Changes to a nanobody against a Moraxella BolA family transcriptional regulator

The starting design was a nanobody that laid its CDR3 along a strand of the target, a BolA family transcriptional regulator from Moraxella. All structures and binding effects described here were computed, and none was measured.

Target sequence: MNSDDLIALLRPHFVDAHIEAVNQGNKFELLIVDNAFEGKRLVARQQMIFALVNEHIQSGAMHALTIHALTPAEYDARKSN

Starting nanobody: QVQLQESGGGLVQPGGSLRLSCTASESIYSIYLVGWYRQISGKERELVARINFDDSSTDYSDSVKGRFTITRDNTKNTVYLQMNSLKRGDTAVYYCNAILKNDESFAFIWGQGTQVTVSS

In silico complex, binder last:
């Protein structure tokens, strides 16, 4: 599994999201920016992502994953700083 | 990136005890949830015990209830699994899994595993 595979897993559920993913071996980092995160605390956002990738976590295909799940407003504010 | 280090595995006789530890490397993250899993040879990984750092709730598989205890060290990024009354069927590689968070992101990570062998 690589970063392109991760994006492909997420895209059907986040059709218009801005998604960036990289991997070094089995360690992954993900940025996903989508309106679906509006009004949701970090734990809820985590659960949305984990539901889609849990099989790969449990198999060990993903040894580590860091997730930045932001609304567009949060993403824009982060870039301005 | 955060790393997990398990330790405390080894060879022990039936009825014996071991204490596993799982330490997260120092980082900008705090622990949200830690689970101990095990992989018995020829089988898939299975949950053994889990602790939620937000509410201190714990969960155990039926096969270890009353024998294993998961605890945390409030002064460190460390979680322990106390394993008592060990049986030959507890022989496995034990993996720590952590879910970590900060203000803006979260992460999960597996440890590399530690072997526990229960044999006379």
């Amino acid at each position: 599994m690589n970063s392109d595979d991760l994006i492909a897993l997420l895209r059907p559920h986040f059709v218009d999201a801005h998604i960036e993913a990289v991997n070094q071996g089995n360690k992954f980092e993900l940025l996903i920016v989508d309106n679906a995160f509006e009004g949701k605390r970090l734990v809820a956002r985590q659960q949305m992502i984990f539901a889609l990738v849990n099989e790969h976590i449990q198999s060990g295909a993903m040894h580590a994953l860091t997730i930045h799940a932001l609304t567009p407003a949060e993403y824009d504010a982060r870039k301005s700083n | 990136q955060v790393q997990l280090q398990e330790s405390g595995g080894g060879l022990v006789q039936p009825g014996g005890s071991l204490r596993l530890s799982c330490t997260a490397s120092e980082s900008i993250y705090s622990i949200y949830l830690v689970g101990w899993y095990r992989q018995i040879s020829g089988k898939e990984r299975e949950l053994v015990a889990r602790i939620n750092f937000d509410d201190s709730s714990t969960d155990y598989s039926d096969s270890v209830k009353g024998r294993f205890t998961i605890t945390r060290d409030n002064t460190k990024n460390t979680v322990y699994l106390q394993m008592n009354s060990l049986k030959r069927g507890d022989t496995a590689v034990y993996y720590c899994n952590a879910i970590l968070k900060n203000d803006e992101s979260f992460a999960f990570i597996w440890g590399q595993g530690t072997q526990v062998t229960v044999s006379s």

Numbering is sequential along each chain. Nanobody F106, F108 and framework W110 made backbone hydrogen bonds with target I67, L65 and H63, respectively, and their side chains reached the neighboring helices. Each mutant was made from the running best, initially the starting design, and compared with it. Below, changed positions belong to the nanobody and the residues they contact to the target.

Mutant 1 combined Y to K at position 32 in CDR1 with S to E at position 105 in CDR3. Y32 had grazed V43, and S105 had rested against H68. Predicted affinity was far lower. No reliable pose emerged, and the loss could not be assigned to either new charge.

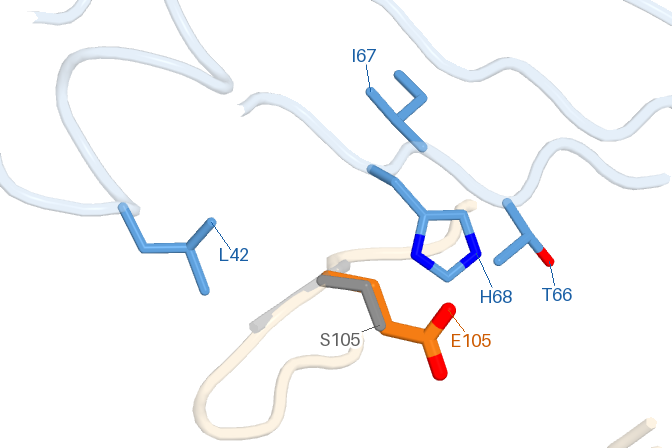
S to E at position 105 near target T66, I67 and H68, with the old side chain gray, the new one orange and the target blue. Throughout, dashed lines are the polar contacts of just the one model drawn; the description keeps to bonds found in a majority of the models.

Mutant 2 carried K to R at position 101 and E to I at position 104, both in CDR3. K101 had no lasting contact, whereas E104 formed a salt bridge with R78. Predicted binding was essentially unchanged. R101 brushed V43 and I104 lay against L70 and R78, suggesting that nonpolar contact could replace the salt bridge.

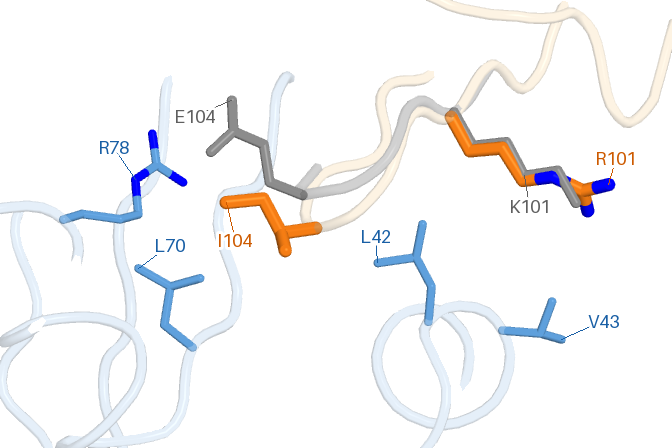
K to R at position 101 and E to I at position 104, with target V43, L70 and R78.

In mutant 3, I to V at position 99 accompanied S to Q at position 105. These CDR3 residues had touched F50 and H68, respectively. The pair was expected neither to help nor to hurt. V99 still reached F50, and Q105 added a hydrogen bond to H68, perhaps worth little in competition with water.

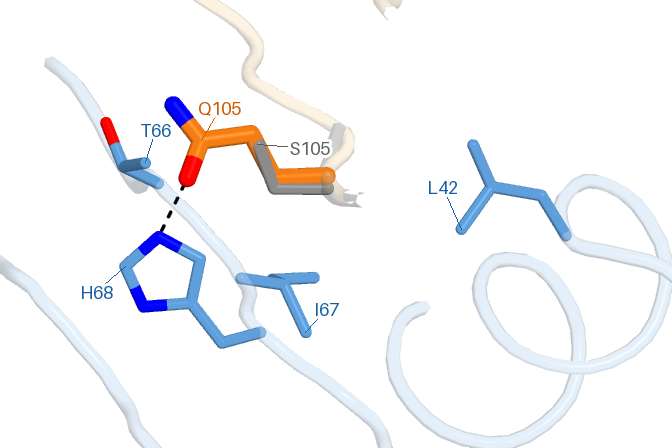
S to Q at position 105, with target T66, I67 and H68.

Mutant 4 changed E to Y at position 104, the partner of R78. Predicted affinity was higher, and this became the running best. Y104 packed against L70, E74 and R78 and made a backbone hydrogen bond with A69. Nanobody S105 gained a hydrogen bond to H68, while I99 lost touch with F50. The broad ring probably covered this surface better than glutamate and helped extend the strand pairing.

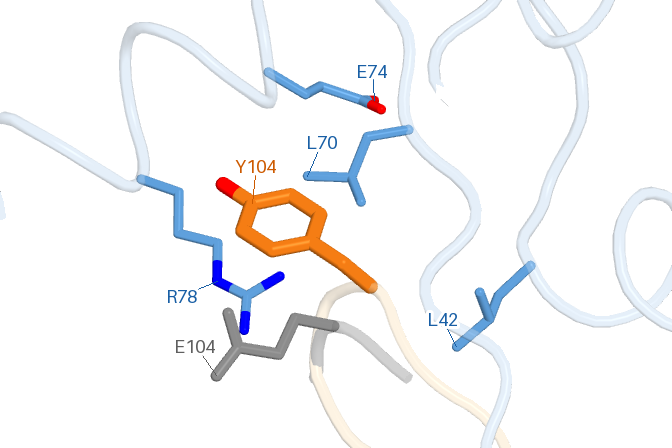
E to Y at position 104, with target L70, E74 and R78.

Mutant 5 changed F to Y at position 108, where the ring sat against F50 and I57 and the backbone paired with L65. Predicted binding was improved, so the change was carried forward. Y108 kept those contacts, also packed against Q46, L65 and I67, and hydrogen-bonded to Q46. The hydroxyl apparently found a polar partner at the edge of a hydrophobic pocket.

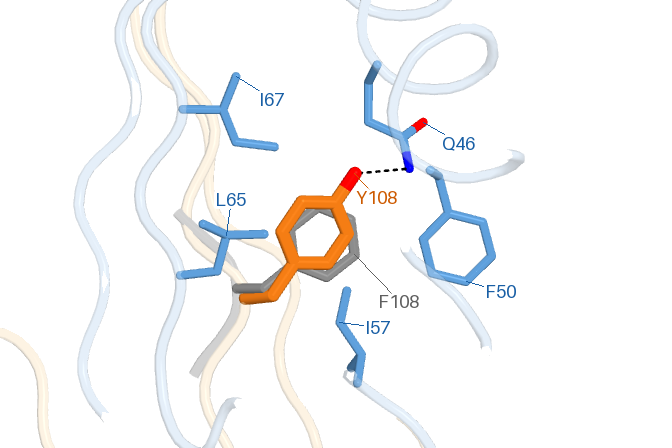
F to Y at position 108, with target Q46, F50, I57, L65 and I67.

Mutant 6 changed F to R at position 106, whose ring lay on L42 and Q46 and whose backbone paired with I67. The change was expected to hurt severely. The complex could not be modelled with confidence, plausibly because a flexible, charged side chain suited this largely nonpolar site poorly.

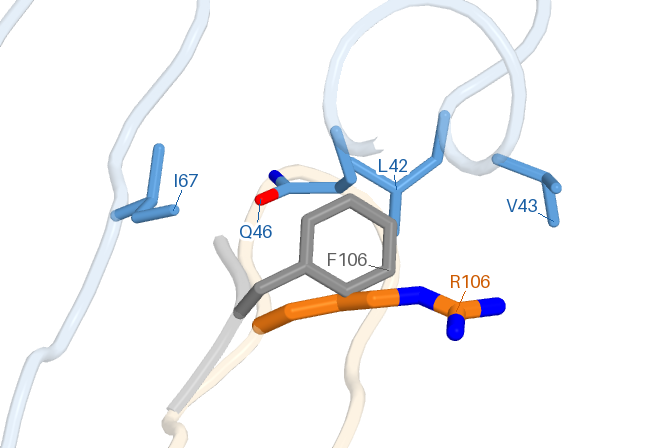
F to R at position 106, with target L42, Q46 and I67.

Mutant 7 paired Y to L at position 32 with A to V at position 107, residues that contacted V43 and T66, respectively. Predicted affinity was lower. Both contacts persisted, nanobody Y37 gained a hydrogen bond to Q58, and nanobody I109 gained contact with A64, so the contacts did not explain the decline.

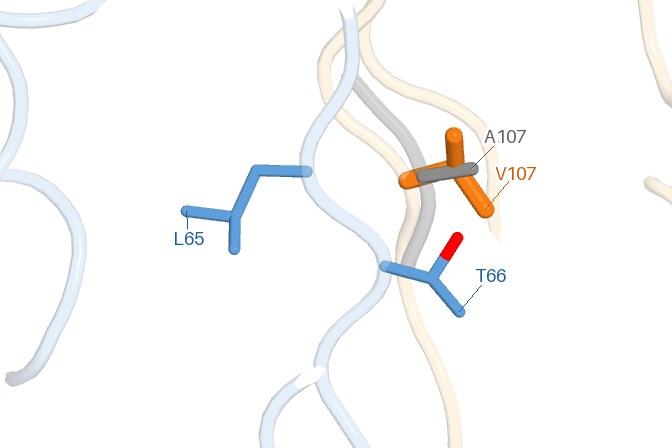
A to V at position 107, with target L65 and T66.

Mutant 8 introduced Y to R at position 104 and Y to W at position 108. Y104 had covered L70 and E74, and Y108 had filled the pocket between Q46, F50 and I57. Predicted binding was sharply reduced, with no dependable pose. Arginine may have been repelled by target R78, or tryptophan may have been too large, but the effects were not separated.

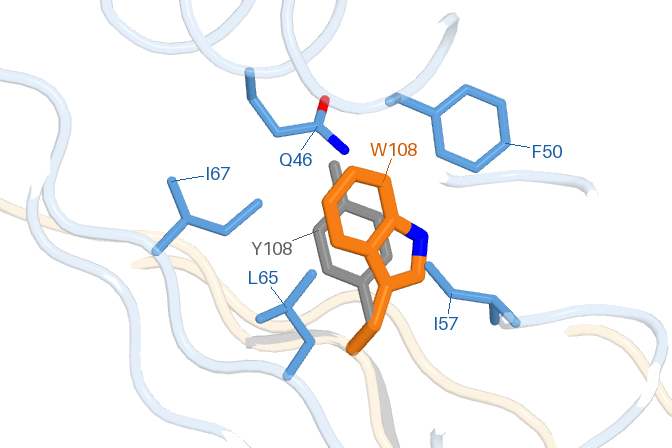
Y to W at position 108, with target Q46, F50, I57, L65 and I67.

Mutant 9 changed Y to N at position 108, again replacing the ring in that pocket. Predicted affinity fell steeply, and the binding mode was uncertain. Asparagine can form hydrogen bonds, but it was probably too short and polar to replace the packing against F50, I57, L65 and I67.

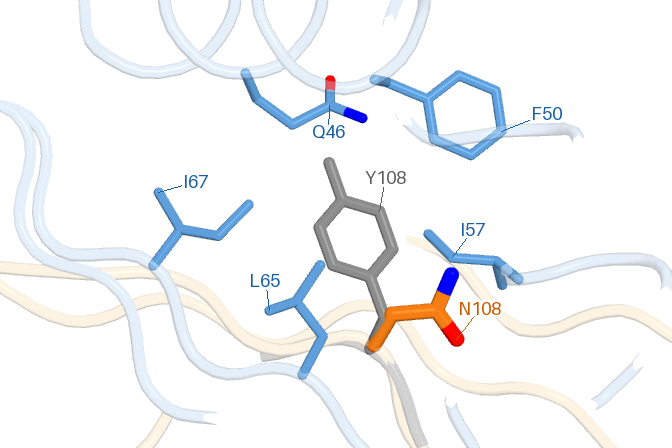
Y to N at position 108, laid onto the earlier design's pose, with target Q46, F50, I57, L65 and I67.

Mutant 10 combined D to E at position 103 with A to M at position 107. D103 had only skimmed L42, and A107 had sat on T66. Together they were expected to help, and both entered the running best. E103 remained marginal and M107 stayed on T66, while nanobody I109 gained contact with A64 and nanobody W110 lost contact with Q58. Methionine may have covered T66 more fully, although neither change was tested alone.

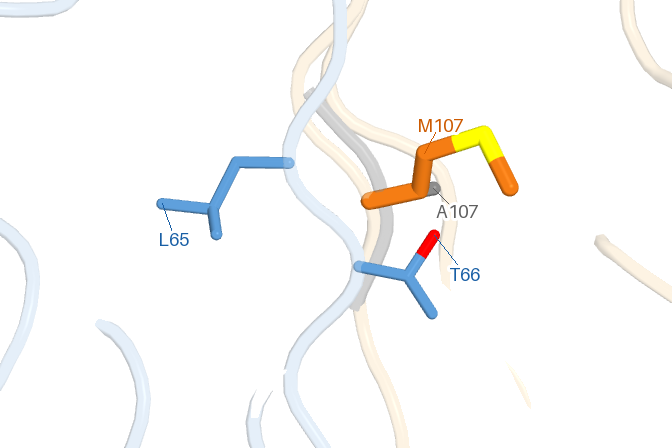
A to M at position 107, with target L65 and T66.

Mutant 11 carried D to G at position 54 in CDR2 and F to R at position 106. D54 had no persistent partner, while F106 now packed against L42, Q46, I49 and I67. Predicted binding was greatly reduced, and no trustworthy pose was found. Given mutant 6, the arginine was the likelier cause.

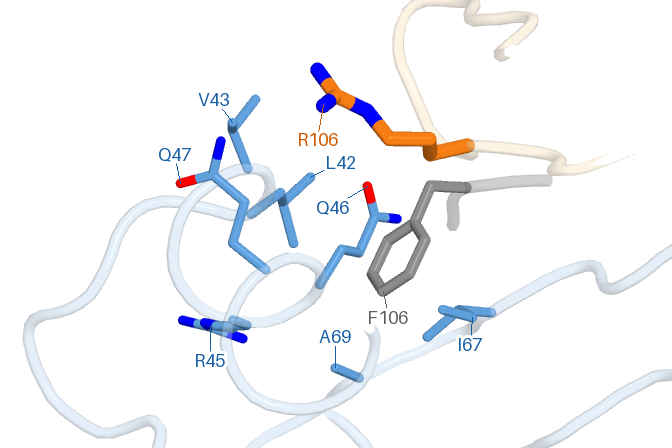
F to R at position 106, with target L42, R45, Q46 and I67.

Mutant 12 made F to R at position 106 alone, removing the same ring contacts. Predicted affinity was again much lower. R106 kept L42, Q46 and the backbone bond to I67 but lost the packing on I49 and I67, and nanobody Y108 lost its packing on L65. Strand pairing evidently could not make up for weaker hydrophobic contact.

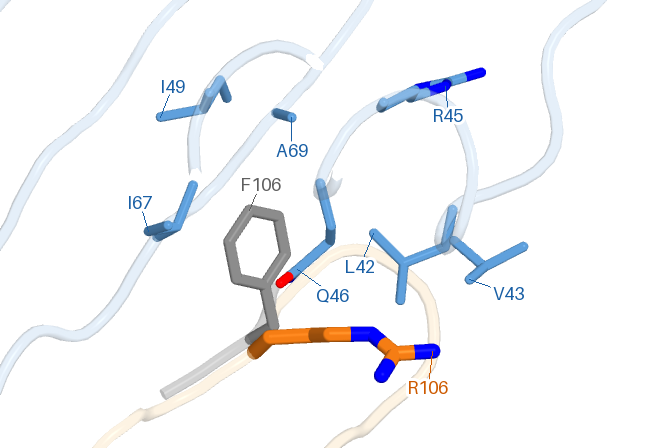
F to R at position 106, with target L42, Q46, I49 and I67.

Mutant 13 changed Y to H at position 32, which rested on V43. Predicted binding stayed about level. H32 made only glancing contact with V43, implying that close packing there contributed little.

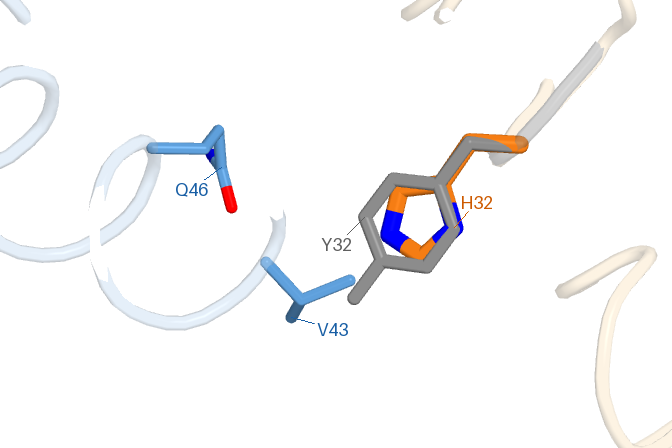
Y to H at position 32, with target V43 and Q46.

Mutant 14 changed F to K at position 106, the ring lodged among L42, Q46, I49 and I67. This was expected to hurt badly, and the pose was unresolved. Like arginine, lysine presumably put a charge into a hydrophobic site, close to the like charge of target R45.

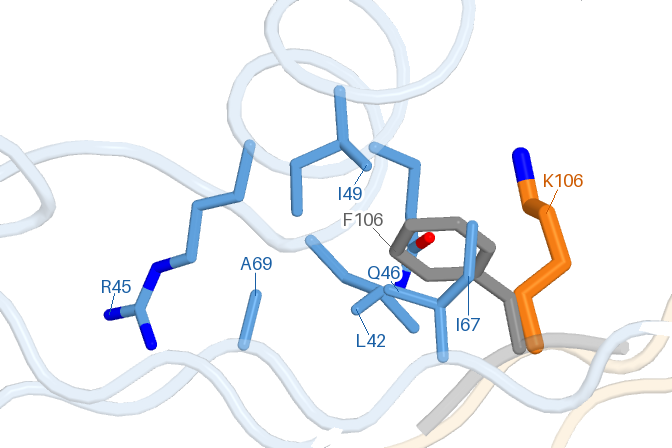
F to K at position 106, with target L42, R45, Q46, I49 and I67.

Mutant 15 joined S to D at position 105 with I to W at position 109. S105 had hydrogen-bonded to H68, and I109 had touched A64. Predicted affinity dropped substantially. Yet D105 kept the H68 bond and added a salt bridge with R78, W109 reached K27 as well as A64, and nanobody R45 and W110 gained contacts with Q58. These added contacts did not account for the loss.

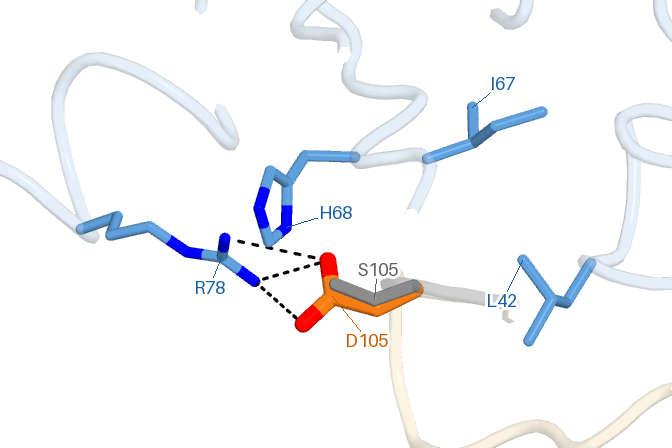
S to D at position 105, with target H68 and R78.

Mutant 16 changed S to G at position 56, a CDR2 residue without a stable target contact. Predicted binding was effectively unchanged. G56 also stayed clear of the target, which probably explained the tolerance.

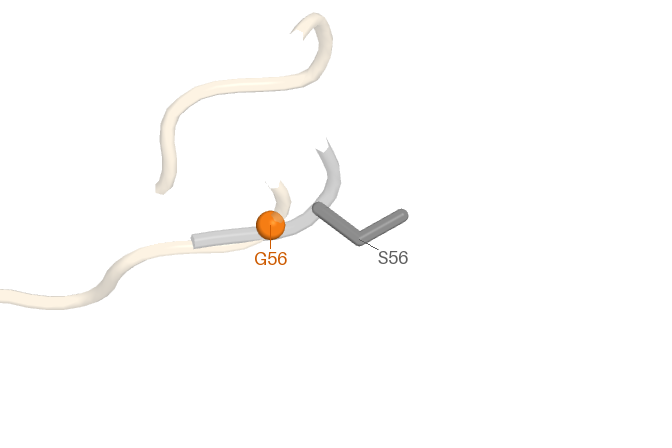
S to G at position 56, with no target residue close enough to be drawn.

The overall best was mutant 10, with a confidently modelled interface and far higher predicted affinity than the starting design. It carried D to E at position 103, E to Y at position 104, A to M at position 107 and F to Y at position 108.

Final nanobody: QVQLQESGGGLVQPGGSLRLSCTASESIYSIYLVGWYRQISGKERELVARINFDDSSTDYSDSVKGRFTITRDNTKNTVYLQMNSLKRGDTAVYYCNAILKNEYSFMYIWGQGTQVTVSS

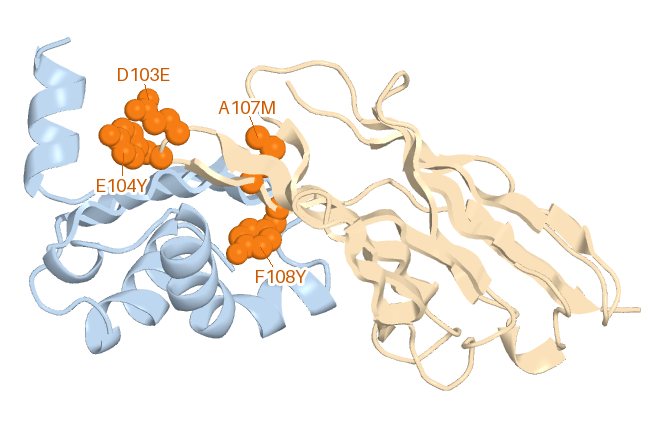
The final complex, with the target pale blue, the nanobody pale orange and the side chains that differ from the start as orange spheres.

Overall, the predictions favored a nanobody whose positions 104 to 110 paired with the target backbone from A69 to H63 and anchored that pairing with aromatic side chains. They favored phenylalanine at 106 against target L42, I49 and I67, tyrosine at 108 to pack on F50 and I57 while bonding to Q46, and tyrosine at 104 over L70 and E74. Nanobody W110, never varied, held I57 and H63. Between the rings, the preferred design had serine at 105 by H68, methionine at 107 on T66 (favored only jointly with E103) and isoleucine at 109 on A64.

The predictions argued most clearly against a positive charge at 106 and a small polar residue at 108. Acidic residues at 105, arginine at 104, valine at 107, leucine or lysine at 32, and tryptophan at 108 or 109 appeared only in unfavorable pairs, so they remained individually suspect but unproven.